# Side-chain recognition between a minibinder and an AbiEii/AbiGii family protein

The starting design is a 71-residue minibinder whose three helices lie against a largely helical surface of its target, a bacterial nucleotidyl transferase of the AbiEii/AbiGii toxin family. None of these binders has been made or tested; all structures and outcomes are computed.

Target sequence: MMLHCDTVTDQMRTIAATIFSALSPEYYLAGGTSLALQIGHRKSVDLDYFIAQNIDTIALRQQLGEVFRAHDLVITFEEKNTLWCIIDGVKVSFISRFESFLDQPMVVDNFRLASVKDVTVMKLSAICGREEYKDYFDLACLTKDVDASEWVALWQKIYPHVDPTSWIIALSAVDTVTPIPLDVTSGFAALDVSGTIGRVVTLITRDISR

Starting binder: MSEELRRIIAELEPAVADLRYWLRRFEASGGESEEALEEFLRAARKVAAIMRRIPERERRAVWDYFGGLDR

Here is the predicted structure of the unmutated complex.
Amino acid sequence: MMLHCDTVTDQMRTIAATIFSALSPEYYLAGGTSLALQIGHRKSVDLDYFIAQNIDTIALRQQLGEVFRAHDLVITFEEKNTLWCIIDGVKVSFISRFESFLDQPMVVDNFRLASVKDVTVMKLSAICGREEYKDYFDLACLTKDVDASEWVALWQKIYPHVDPTSWIIALSAVDTVTPIPLDVTSGFAALDVSGTIGRVVTLITRDISR
Amino acid sequence: MSEELRRIIAELEPAVADLRYWLRRFEASGGESEEALEEFLRAARKVAAIMRRIPERERRAVWDYFGGLDR
Repeated sequence: MMLHCDTVTDQMRTIAATIFSALSPEYYLAGGTSLALQIGHRKSVDLDYFIAQNIDTIALRQQLGEVFRAHDLVITFEEKNTLWCIIDGVKVSFISRFESFLDQPMVVDNFRLASVKDVTVMKLSAICGREEYKDYFDLACLTKDVDASEWVALWQKIYPHVDPTSWIIALSAVDTVTPIPLDVTSGFAALDVSGTIGRVVTLITRDISR
Repeated sequence: MSEELRRIIAELEPAVADLRYWLRRFEASGGESEEALEEFLRAARKVAAIMRRIPERERRAVWDYFGGLDR
């Protein structure tokens, strides 16, 4: 696979390479940046790392201080199993996530990437708890790579005890989410987010009603 | 639980009841009733609007309280 490295900055690539080589090999990159590297839909500016283990945030903070000694490192938030920081102006997060994978993370260059299917399910979970336009844009783009007819089944493989209608409801309200400017690549500039999400909601609602 | 959250949940209860009603009507039609689908989607948008007034960290628990929509 060839990554869309024009969706991230050289600084982000340097930080990611350092994390890849120096921190636990069980950390994987997900969120909008993992998606942008794989499908090239927009520029992305955050590095969101996940791990299927408890995070000792005291030990992690110490390790980050040693590894990034020559960088500007600021810890901005810390709680059980969660640490957020800024490294040379780049937002970086480390979050425990214990759910199963649909596909194992793929190692490409200096990245360990959550699959587009796993990112789809993670985005569906995210919109249940927050109203960020970029998540709806990302999900609309994902319909090109992960057929919307599969989303309920993929969700159920990860969350067999969580009703998928919570994100169906969130998707149905896409027009209530305030749009923000995104640095969209030319191949996705004409995407009708509201229309695409609306068609997804109709399709899925019919499918679960049969 | 705060009094504000309790008031929001009380507002949410009839909206969720409408949502369930129209989903059942749509299911009973074999997915054929356009009216039931449109009313379900309208109710879904209302539920979503009320849910956004609930603090982000509490939304999962509120959904668990209602037991989902397939009930």

Binder residues L19, A44, V47, A48 and W63 gather around target I169. In a second patch, binder F26, L37 and F40 meet target T205, while binder E34 pairs with target R206. In a third, binder R52, E56 and R59 face the target stretch from G129 to E131. Each variant is compared with the reference, the best design so far, initially the starting binder.

## 1. A48L

Binder A48, in helix 2, rests against target I169. The predicted effect of A48L on binding is strongly detrimental. The variant finds no reliable pose, so its contacts cannot be described. Alanine probably fits a gap too tight for leucine's branched side chain.

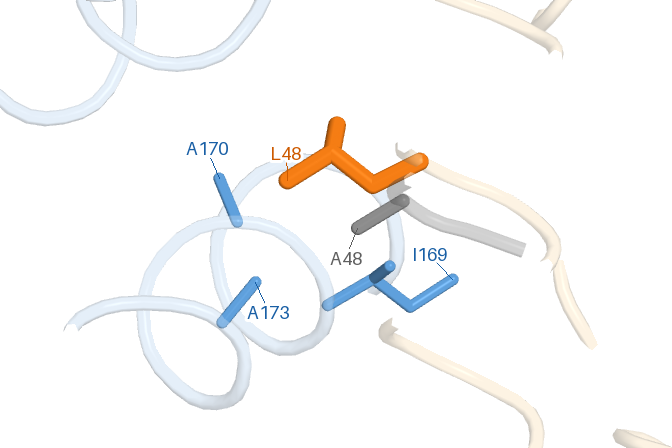
A48L with target I169, A170 and A173, showing the old side chain in gray, the new one in orange and target residues in blue. Only one of the repeated predictions is pictured each time, with dashes for its possible hydrogen bonds; a bond that most other predictions lack is treated as absent in the text.

## 2. R60P

Binder R60, in helix 3, only grazes target S125, C128, V162 and S166. With R60P, predicted binding stays about the same, and the reference is kept. Proline makes no lasting target contact, which suggests that arginine contributes little here.

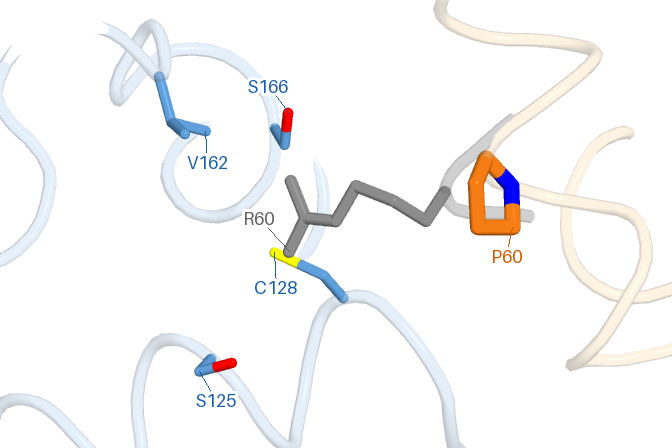
R60P with target S125, C128, V162 and S166.

## 3. R60Y

Tyrosine now replaces the same loosely engaged arginine. The modelled grip of the R60Y variant tightens, and it becomes the reference. Y60 hydrogen-bonds to the backbone of target S125 and lies against C128 and G129. A flat ring with a polar tip plausibly suits these small residues, which leave the backbone accessible. Binder E56 also now sits near the like-charged target E131.

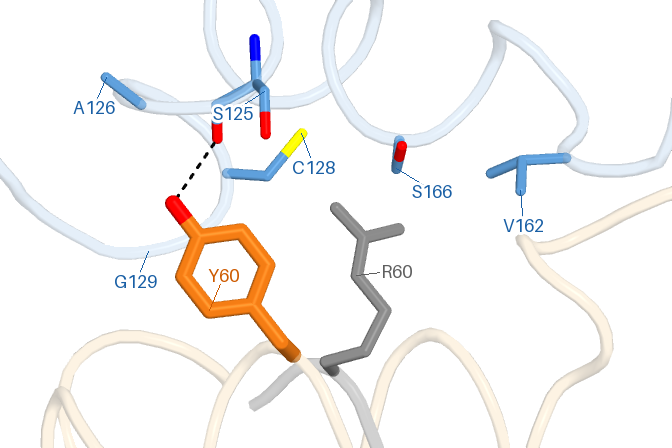
R60Y with target residues including S125, C128 and G129.

## 4. Y60F

Y60F removes the hydroxyl from the binder tyrosine that contacts target S125, C128 and G129. The computed effect is detrimental, so tyrosine stays. F60 retains only the C128 contact. Binder R45 also loses touch with target A173, and binder W63 loses its hydrogen bond to the C128 backbone. The hydroxyl's bond to S125 probably seats the ring and helps align its neighbours.

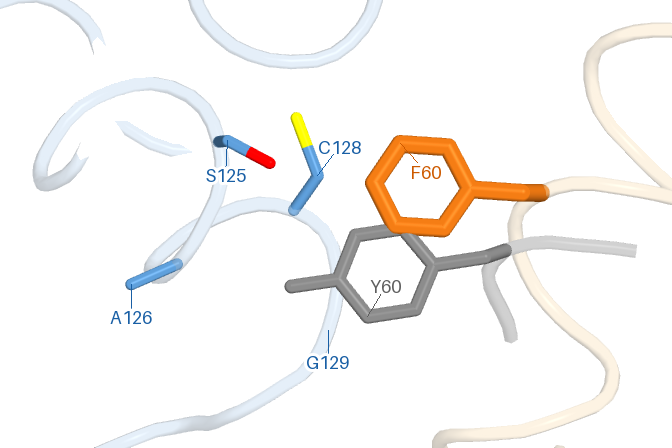
Y60F with target S125, A126, C128 and G129.

## 5. R52Y

Binder R52, in helix 2, forms a salt bridge with target E131 and hydrogen bonds to T176 and the A173 backbone. With R52Y, predicted binding drops sharply, and the substitution is discarded. Tyrosine still touches E131 and bonds to target Y136 and the I127 backbone. Binder R59 gains a bond to the target G129 backbone, while binder E56 leaves target R130. The new hydrogen bonds apparently cannot replace arginine's charged network.

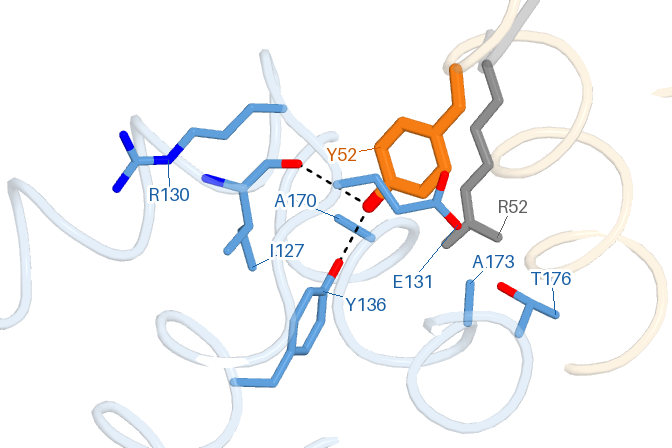
R52Y with target residues including I127, E131, Y136, A173 and T176.

## 6. E56R

Binder E56, in helix 3, touches target R130 and lies near the negatively charged E131; E56R reverses its charge. The variant's grip is predicted to loosen, leaving the reference unchanged. R56 contacts target G129 and R130 and bonds to the G129 backbone. However, binder Y60 loses its S125 bond and G129 contact, and binder W63 its C128 bond. These losses seem to outweigh any relief of repulsion.

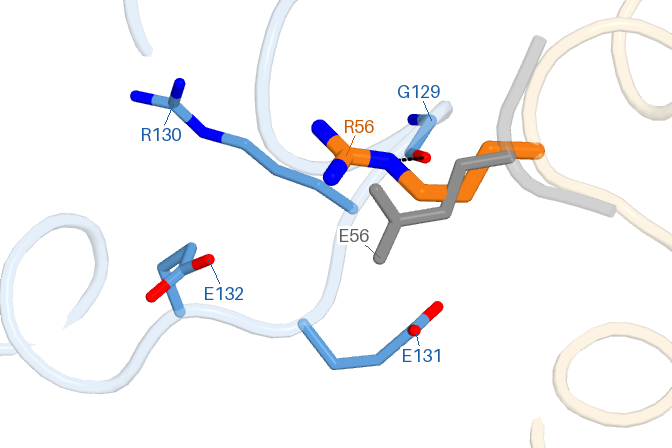
E56R with target G129, R130, E131 and E132.

## 7. E27D

Binder E27, in helix 1, lies against target S209; E27D keeps the charge on a shorter side chain. The predicted effect is strongly detrimental, and the variant is set aside. D27 still touches S209, but the salt bridge between binder E34 and target R206 disappears. Aspartate is less suited to helices and may shift this region, although the contacts do not fully explain so large a penalty.

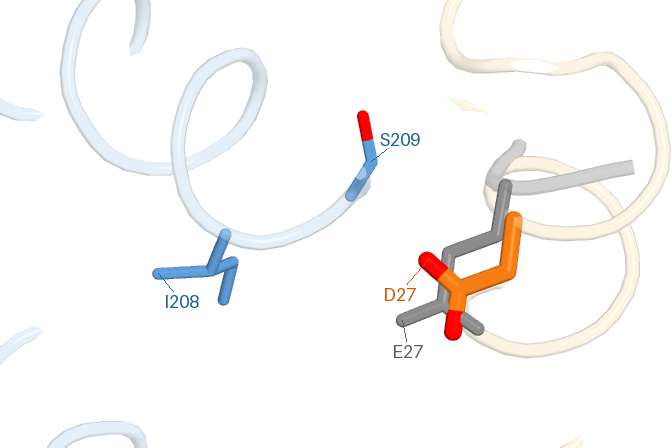
E27D with target I208 and S209.

## 8. R59N

Binder R59, in helix 3, rests on target G129 and forms a salt bridge with E131. With R59N, computed binding falls steeply, so arginine is retained. The short, neutral asparagine only brushes target C128 and G129, and binder Y60 loses its S125 bond and G129 contact. Binder E56 is no longer close to E131, but losing the salt bridge and unseating Y60 probably matter more.

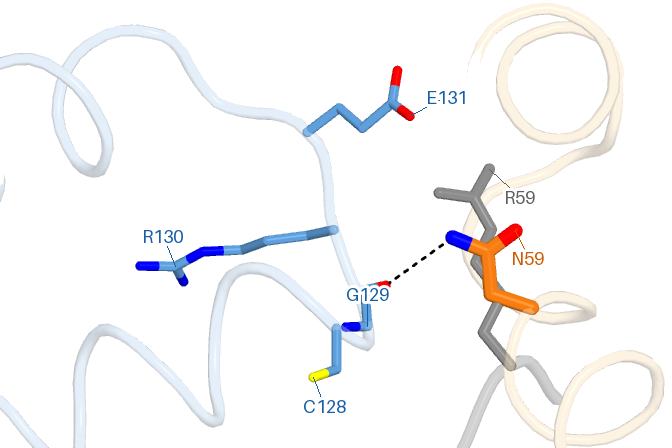
R59N with target C128, G129, R130 and E131.

## 9. E56Y

E56Y puts an uncharged aromatic residue in place of the binder glutamate beside target R130 and E131. The modelled grip loosens, and glutamate stays. Y56 contacts target G129, while binder Y60 ceases to. Binder W63 gains contact with target T165 but loses its C128 bond, and binder L69 leaves target I169. As with E56R, a larger residue reaching G129 appears to disturb Y60 and W63.

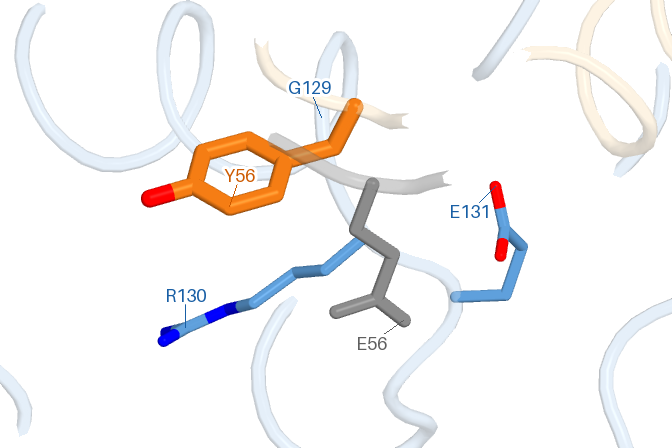
E56Y with target G129, R130 and E131.

## 10. L37P

Binder L37, in helix 2, sits against target T205. The computed effect of L37P is severely detrimental, and the reference stands. No dependable pose emerges. Proline removes leucine's nonpolar bulk and cannot donate a backbone hydrogen bond, so it may damage both the contact and the helix.

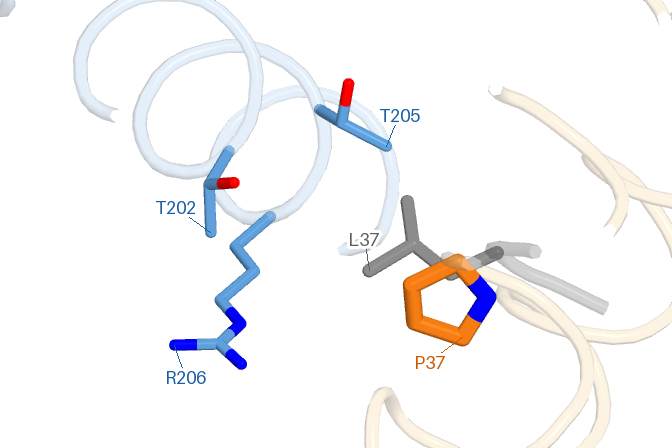
L37P with target T202, T205 and R206.

## 11. L41P

One turn further along, binder L41 makes only marginal contact with target S172 and V201. With L41P, predicted binding goes down sharply, so leucine is kept. Again the binder cannot be placed with confidence. Because so little direct contact is at stake, disruption of helix 2 or the binder's core is the likelier cause.

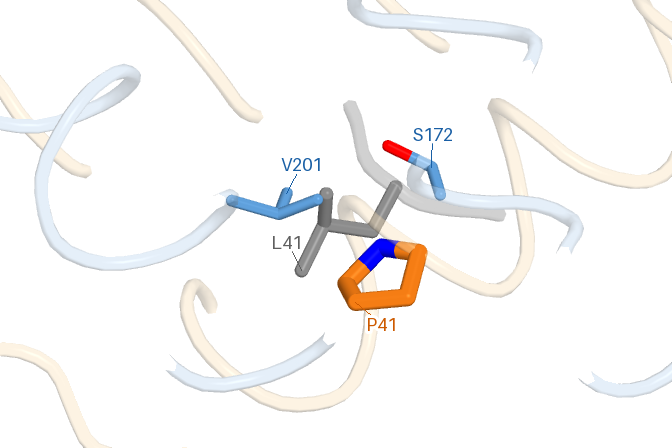
L41P with target S172 and V201.

## 12. D70S

Binder D70, in the C-terminal loop, touches target D163. The grip of the D70S variant is predicted to tighten, and it becomes the reference, with Y60 retained. Serine has no persistent target contact in this model. The gain plausibly comes from removing a negative charge beside another carboxylate.

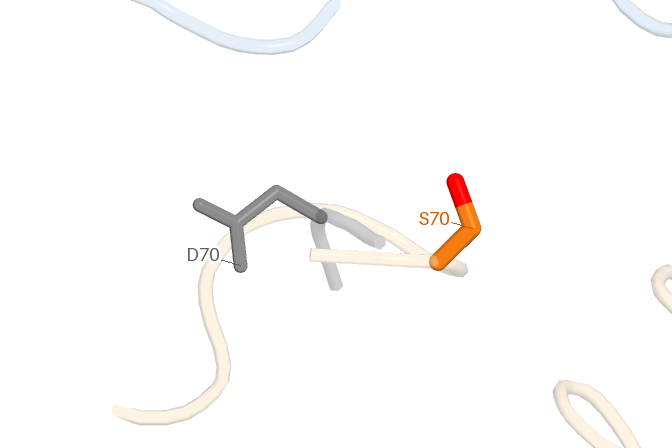
D70S with the old binder laid onto the new pose and no target residue close enough to be drawn.

## 13. W63V

Binder W63, in helix 3, spans target C128, S166 and I169 and hydrogen-bonds to the C128 backbone. The predicted effect of W63V is detrimental, so tryptophan remains. Valine merely skims S166. Binder E56 and R59 gain interactions with target G129 as Y60 loses its own, and binder S70 bonds to target T165. These adjustments apparently cannot compensate for the indole's broad surface and hydrogen-bond donor.

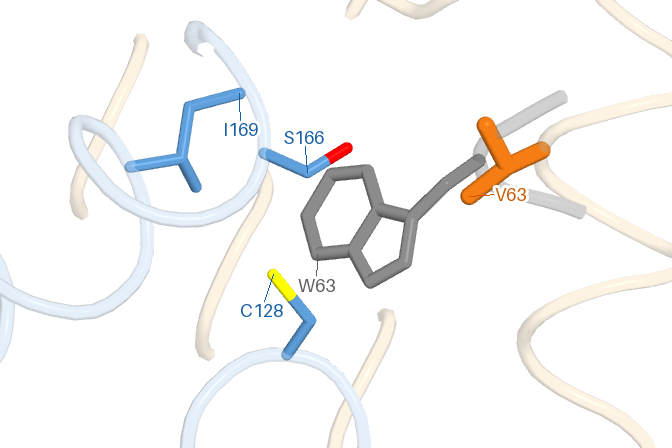
W63V with target C128, S166 and I169.

## 14. E27K

E27K reverses the charge of the binder glutamate touching target S209. Predicted binding goes up, and K27 joins Y60 and S70 in the reference. Lysine keeps the S209 contact, while packing is lost between binder R52 and target T176 and between binder W63 and target C128. The contacts do not explain the gain. Taken with E27D, it may reflect a preference for a long, helix-compatible side chain without negative charge.

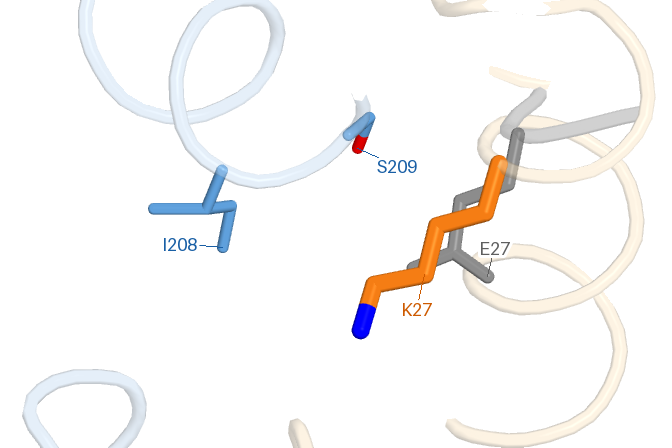
E27K with target I208 and S209.

## 15. G31A

Binder G31, in the loop between helices 1 and 2, hydrogen-bonds through its backbone to target R206. The computed grip of the G31A variant tightens, making it the reference. Alanine preserves that bond and adds packing against target R206 and S209, while binder R52 again nestles against target T176. The methyl group probably fills a small space and may also restrain the loop.

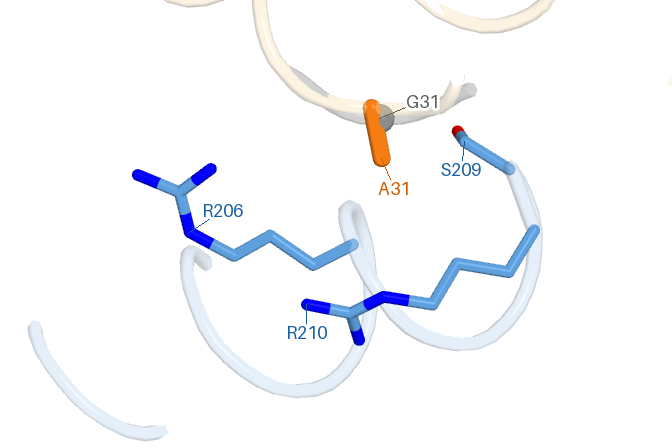
G31A with target R206, S209 and R210.

## 16. F26S

Binder F26, in helix 1, lies across target T205, R206 and S209. The predicted effect of F26S is strongly detrimental, and phenylalanine is kept. Serine scarcely reaches S209, and binder A31 loses its contact there too. The ring likely covers a stretch of target helix that a small polar side chain cannot.

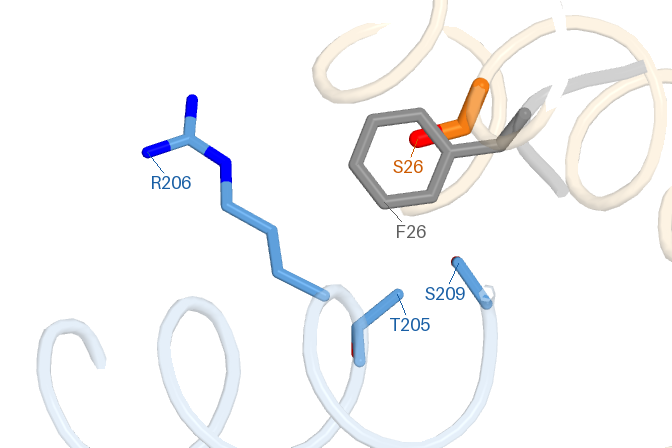
F26S with target T205, R206 and S209.

## The resulting design and the target's preferences

The best design overall is E27K/G31A/R60Y/D70S. It is predicted to bind far better than the starting design, and its interface is modelled with confidence.

Final binder: MSEELRRIIAELEPAVADLRYWLRRFKASGAESEEALEEFLRAARKVAAIMRRIPERERYAVWDYFGGLSR

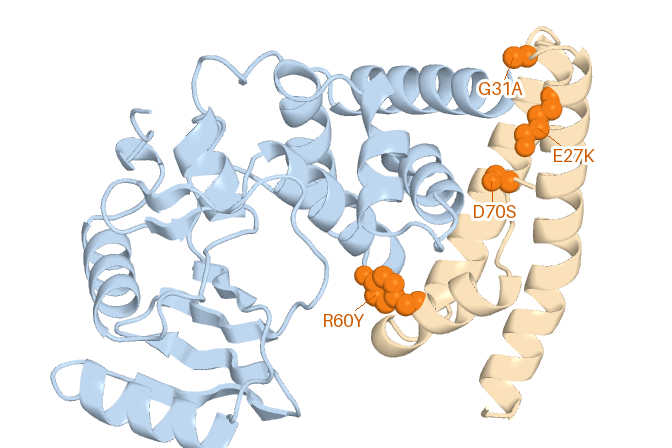
The whole final complex, with the target in pale blue, the binder in pale orange and the side chains that differ from the start as orange spheres.

Around target I169, the predictions favor a nonpolar binder surface made of L19, A44, V47 and W63, with a small residue at position 48. Along target S125 to G129, they favor aromatic side chains that can also hydrogen-bond to backbone, as binder Y60 and W63 do. Target E131 is best met by the long, positive side chains of binder R52 and R59.

Along target T205 to S209, the favored binder offers an aromatic ring at 26, lysine at 27, alanine at 31 and leucine at 37, with E34 pairing with target R206. Near target D163, neutral serine is preferred to aspartate at binder position 70, and in the final model it hydrogen-bonds to that residue.

The predictions argue against proline in helix 2, extra bulk at binder position 48, aspartate at 27, and trimming F26, R59 or W63. They also disfavor tyrosine at 52 and arginine or tyrosine at 56, where new contacts come at the expense of existing ones.